Engineer: The target is an endonuclease from Alphaproteobacteria, possibly a single domain of it.

Target sequence: MMFRLLAIPAVALASMLSGTTPATAQSGTVTRHANTPPGLILQGVTVRSGATMLYLSGQLASPLDPASKTPAAQLTIADYGDTKTQTVSILNKIKGILAARGFAMGDIIKMTVFVAGDPKLNGKMDFAGMNDGFKQFFGTTENPNTVARSTVQVAALAGPAFLVEIEVTAAK

Starting nanobody: QLQLVESGGGLVQAGGSLRLSCTASGSALEMGWFRQGPGKEREFVAVILLWNGRIYYVDSVKGRFTISRDNAKNTLYLQMNSLKSEDTAVYYCAATASDSQGFNYWGKGTRVTVSS

Here is the predicted structure of the unmutated complex.
Amino acid sequence: MMFRLLAIPAVALASMLSGTTPATAQSGTVTRHANTPPGLILQGVTVRSGATMLYLSGQLASPLDPASKTPAAQLTIADYGDTKTQTVSILNKIKGILAARGFAMGDIIKMTVFVAGDPKLNGKMDFAGMNDGFKQFFGTTENPNTVARSTVQVAALAGPAFLVEIEVTAAK
Amino acid sequence: QLQLVESGGGLVQAGGSLRLSCTASGSALEMGWFRQGPGKEREFVAVILLWNGRIYYVDSVKGRFTISRDNAKNTLYLQMNSLKSEDTAVYYCAATASDSQGFNYWGKGTRVTVSS
């Protein structure tokens, strides 16, 4: 049981052929297309050549009690919270993952939301709860941008305690 | 279910003013006004995004119409000034809510007739 973390730093070396390059590294070209009228989500996003793209794996909520010693397979919906609470948990995790790669929530261009049915709603997805979590991170003072988004109900996620999984793509 | 009740429509002479009101029975994400003129498709007129306060107008009413909201009364207003004959339409209050994608809640409409 020896885990060795081999951290190989990303090589940030300029090309050997380009001594001193122009001041501009490429900048991403992102155009957000609002609906008519504008709303909670975008109609679409155009990304031009030269953007730096980041594709994230789907994220699941963290337990409400980070100190819990209960094995993950035994946790229940109550240990993660309702759809709104799980959405907020996921978006905070995504914010941290993006920041580690030099991206912000405002750089997200595409989101896919997978929602499991909630037993308290007779197996229907809690779409309102998901949106109530989402609106805390998009179209705000802190992040005025919103995203192109699909939301679908799925038969199951990777465990019965999970009500939401969110996958994002960012560009800048 | 979110319910929307409009009032304030009527007959007005060109150059005149009217104020429409819309009272909502619950919370919305955005509220707005749409209109349908004779022989025309419904078009948006003005919308407010309630979570951030941003306001949008169709170009043909900019500078003449003002959308506003009284949060305590859960009421949306449309102040219509410098009215033109082409503003003649049935005006509908509409809303989105957290439980829907798009404008799924509509009032019955209130008729505005602008005479020359």

Where is the site?

Analyst: It combines the target's loop from T36 to I41, a helical surface including F127, D132 and K135, and another loop at G139. Numbering is sequential along each chain, with no antibody scheme. All structures and outcomes here are model predictions, so experiments might show something different. Each mutant is built on the best design so far, the incumbent, and its replacements carry forward only if it takes over.

Engineer: What do L29→E and Q101→M do in the binder?

Analyst: This mutant is predicted to bind more tightly and becomes the incumbent. L29 rests against the target's K135, whereas E29 forms a salt bridge with it, despite the nearby negative D132. M101 keeps glutamine's contact with the target's F127 and adds I41. Binder S98 loses its hydrogen bonds, while E30 gains one. Charge pairing, nonpolar packing or both could explain the gain.

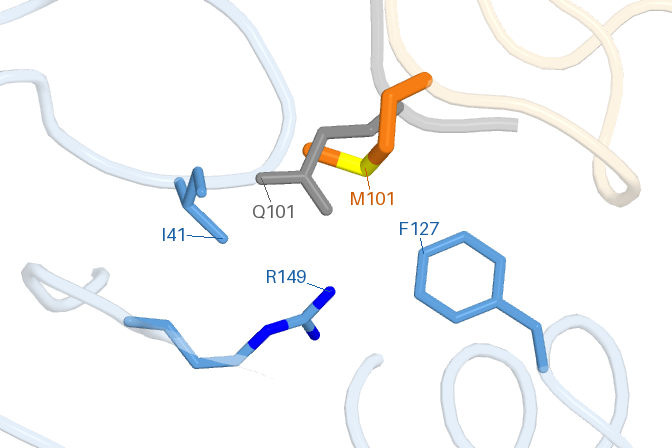
Q101→M is shown with the old side chain gray, the new one orange, and target residues I41, F127 and R149 blue. Only one of the repeated predictions is pictured each time, with dashes for its possible hydrogen bonds; the text goes by what most predictions agree on, which may be fewer bonds.

Engineer: And G102→E?

Analyst: Predicted affinity is much higher, so E102 is kept. Neither residue holds a steady contact with the target, and the small contact changes elsewhere don't explain the gain. Glutamate may act through loop shape or overall charge.

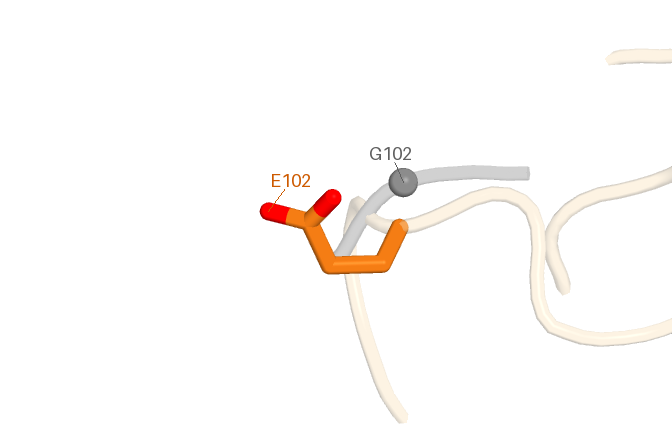
G102→E is shown with no target residue near enough to draw.

Engineer: How about E29→W with R54→L?

Analyst: That mutant is far inferior by the score. W29 lies against the target's N131, giving up the K135 salt bridge. L54 loses arginine's contacts with the target's G139 and P144, including a backbone hydrogen bond, and the nanobody shifts. Either replacement could be responsible.

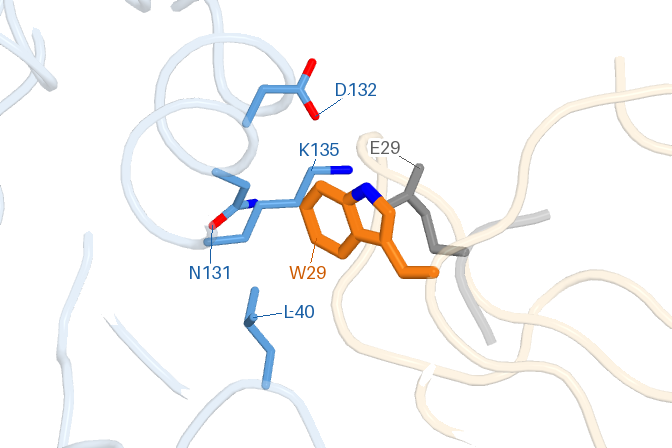
E29→W is shown with target residues L40, N131, D132 and K135.

Engineer: What comes of L49→D and S100→I?

Analyst: The pair is predicted to bind much more weakly. L49 sits against the target's G39, whereas D49 only grazes P38. I100 loses serine's faint contact with the target's F127. A carboxylate may be costly beside that nonpolar loop, though its effect isn't isolated.

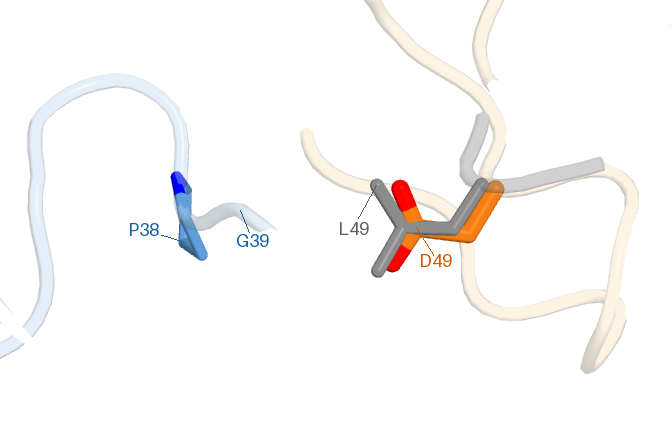
L49→D is shown beside target residues P38 and G39.

Engineer: What about going back with M101→Q and E102→G?

Analyst: The result is far less likely to bind, by the model. Q101 retains the target's F127 but loses methionine's contacts with L40 and I41, and the binder moves. Position 102 still has no stable partner, but its earlier effect suggests that removing glutamate contributes.

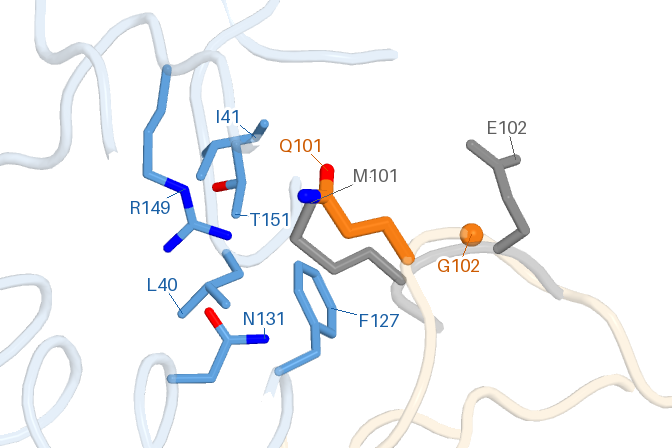
M101→Q and E102→G are shown with target residues including L40, I41 and F127.

Engineer: And R54→N alone?

Analyst: Predicted affinity is essentially unchanged, so the incumbent stays. Asparagine gives up arginine's packing against the target's G139 and P144 and its hydrogen bond to the P144 backbone. Those contacts apparently add little overall.

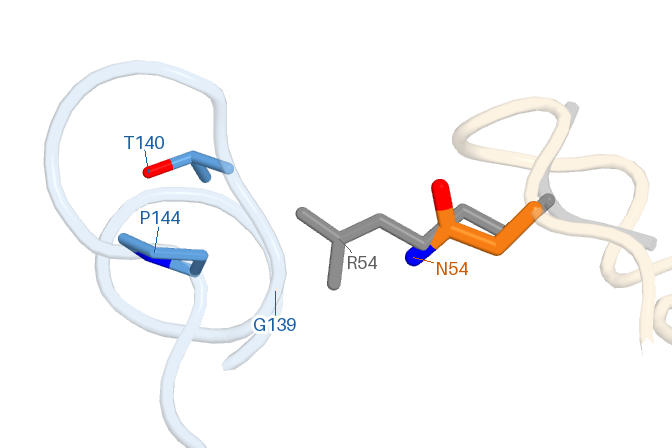
R54→N is shown with target residues G139, T140 and P144.

Engineer: What if L49→F accompanies R54→N?

Analyst: This mutant is superior by the score, and both replacements carry forward. F49 covers the target's P38 as well as the G39 that leucine reaches, while N54 again has no lasting contact. Since R54→N alone is neutral, phenylalanine probably supplies the gain, plausibly because aromatic rings pack well against proline.

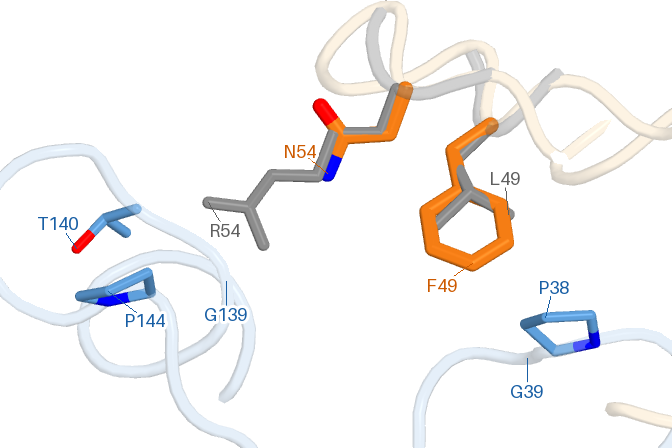
L49→F and R54→N are shown with target residues P38, G39, G139, T140 and P144.

Engineer: How does M101→L fare?

Analyst: It is predicted to bind more tightly and takes over as incumbent. Both side chains meet the target's L40, I41 and F127, and binder F44 now also reaches P38. Leucine, branched and less flexible, may fit that hydrophobic patch with less loss of freedom.

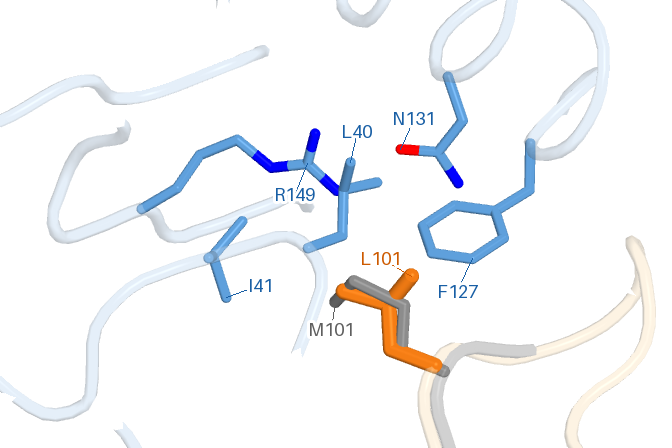
M101→L is shown with target residues including L40, I41 and F127.

Engineer: And F49→L with L101→F?

Analyst: Predicted affinity is much lower. L49 lets go of the target's P38. F101 keeps leucine's partners and extends to the target's N131 and R149, so touching more residues is no guarantee. The ring may crowd the patch's polar edge, but its effect can't be separated from the loss of F49.

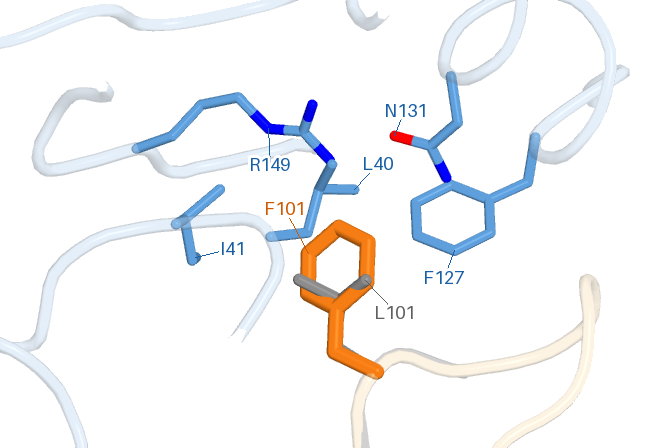
L101→F is shown with target residues L40, I41, F127, N131 and R149, the old binder overlaid on the new pose.

Engineer: What happens with E30→Y and S98→Q?

Analyst: By the model, this mutant is much less likely to bind. The old residues only skim the target. Y30 packs against its G39 and L40 and hydrogen-bonds to the L40 backbone, while Q98 settles against its A128. These added contacts don't explain the drop.

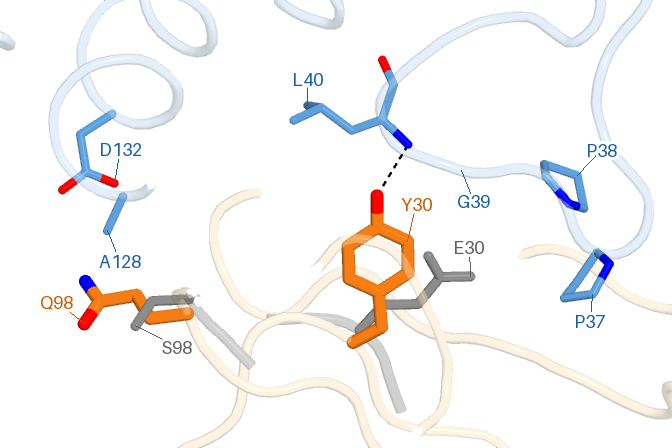
E30→Y and S98→Q are shown with target residues including G39, L40 and A128.

Engineer: And D99→S?

Analyst: It is inferior by the score. Both residues merely brush the target's F127, so contacts offer no explanation. Aspartate might help through charge or loop shape.

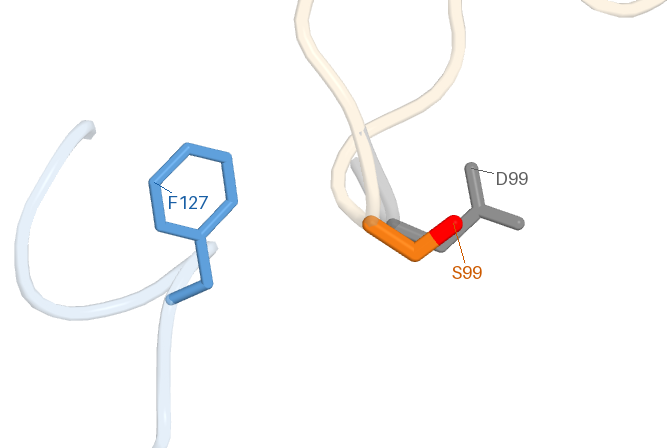
D99→S is shown near target residue F127, the old binder overlaid on the new pose.

Engineer: What about E29→R and F103→T?

Analyst: This mutant is far less likely to bind, by the model, which cannot place it reliably, so its contacts are unknown. In the incumbent, E29 pairs with the target's K135 and F103 rests on its P37. Arginine could repel that lysine, and threonine offers the proline less surface.

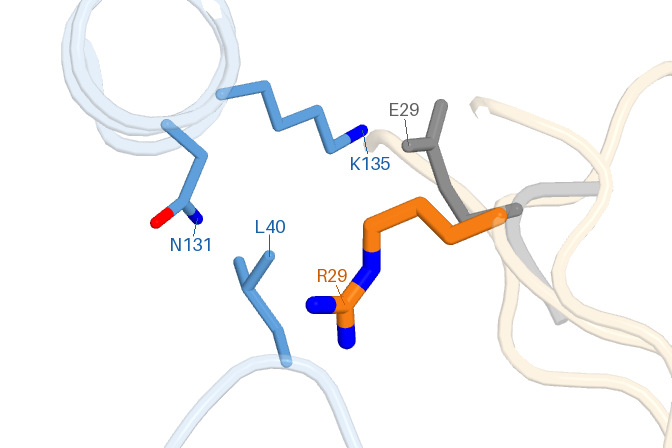
E29→R is shown with target residues L40, N131 and K135, the mutant overlaid on the earlier design's pose.

Engineer: And S98→Y with F103→V?

Analyst: It is far inferior by the score, again with no trustworthy placement. Tyrosine may be too bulky where serine lightly touches the target's F127 and A128, and valine removes the ring that meets P37. Both unplaced mutants lack F103, which suggests that it matters without isolating it.

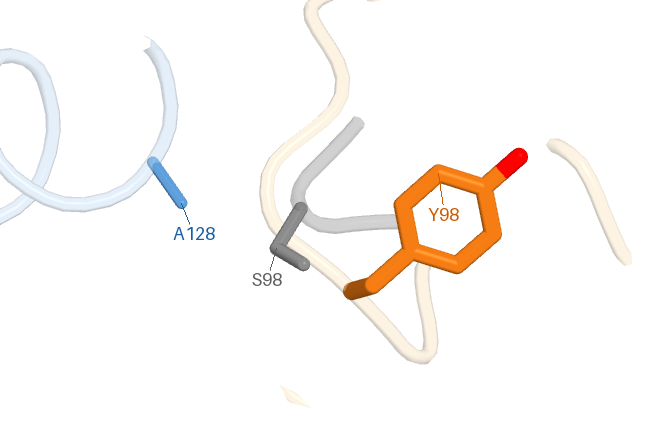
S98→Y is shown beside target residue A128.

Engineer: How do Y56→F and S100→A do?

Analyst: Together they are predicted to bind much more weakly. Position 56 still meets the target's P38 and position 100 still grazes F127, though binder F44 loses P38. Each replacement removes a hydroxyl, but the contacts hardly account for so large a fall.

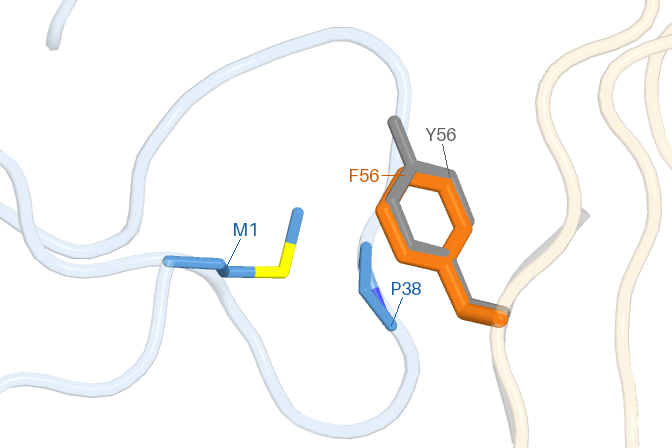
Y56→F is shown with target residues M1 and P38.

Engineer: What about F49→L with L101→Q?

Analyst: Predicted affinity is far lower. Binder positions 49 and 44 both lose the target's P38. Q101 keeps the target's L40 and F127 and hydrogen-bonds to R149, but loses I41. The polar bond apparently cannot repay the lost nonpolar packing.

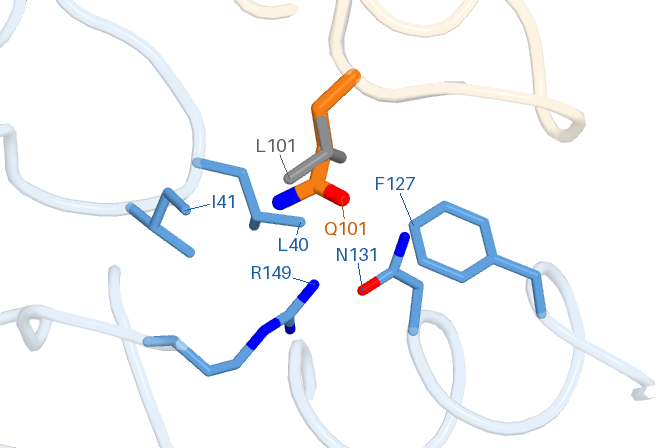
L101→Q is shown with target residues including L40, I41, F127 and R149.

Engineer: And N52→D?

Analyst: It is predicted to bind more weakly. N52 hydrogen-bonds to the backbone of the target's G139, which D52 scarcely reaches, and binder F44 loses P38. A likely reason is that asparagine's amide can donate a hydrogen bond, while a carboxylate cannot.

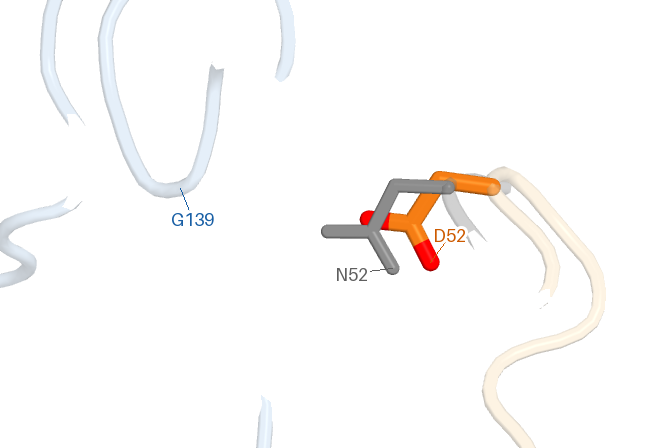
N52→D is shown beside target residue G139.

Engineer: Which design is best overall?

Analyst: The incumbent carrying L29→E, L49→F, R54→N, Q101→L and G102→E. It is predicted to bind far more tightly than the start, with a confidently modelled interface.

Final sequence: QLQLVESGGGLVQAGGSLRLSCTASGSAEEMGWFRQGPGKEREFVAVIFLWNGNIYYVDSVKGRFTISRDNAKNTLYLQMNSLKSEDTAVYYCAATASDSLEFNYWGKGTRVTVSS

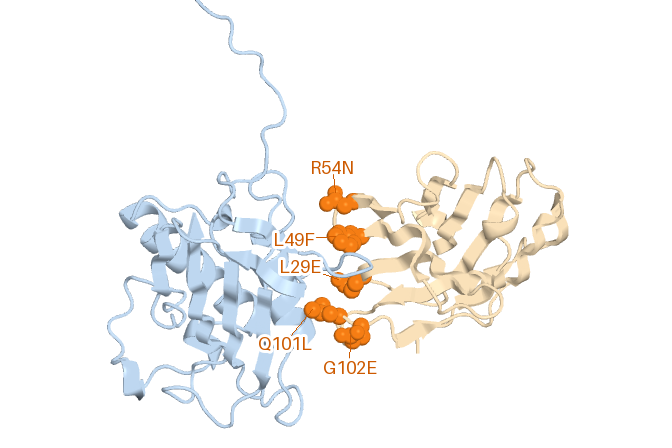
The final complex is shown with the target pale blue, the binder pale orange, and side chains that differ from the start as orange spheres.

Engineer: So what does this target want from a binder?

Analyst: The predictions favor a largely aromatic surface around the target's P37 and P38, supplied by binder F34, F44, V47, F49, Y56 and F103. They favor leucine at 101 against the target's L40, I41 and F127, and asparagine at 52 for the G139 backbone. Binder E29 and W51 meet the target's K135, though neither contribution is isolated. Acidic residues are preferred at 99 and 102 despite little direct contact, while arginine at 54 is dispensable.

The predictions disfavor aspartate at 52. With less certainty, because the replacements come in pairs, they also disfavor aspartate at 49, glutamine or phenylalanine at 101, arginine or tryptophan at 29, bulkier residues at 30 and 98, smaller ones at 103, and removing the hydroxyls at 56 and 100.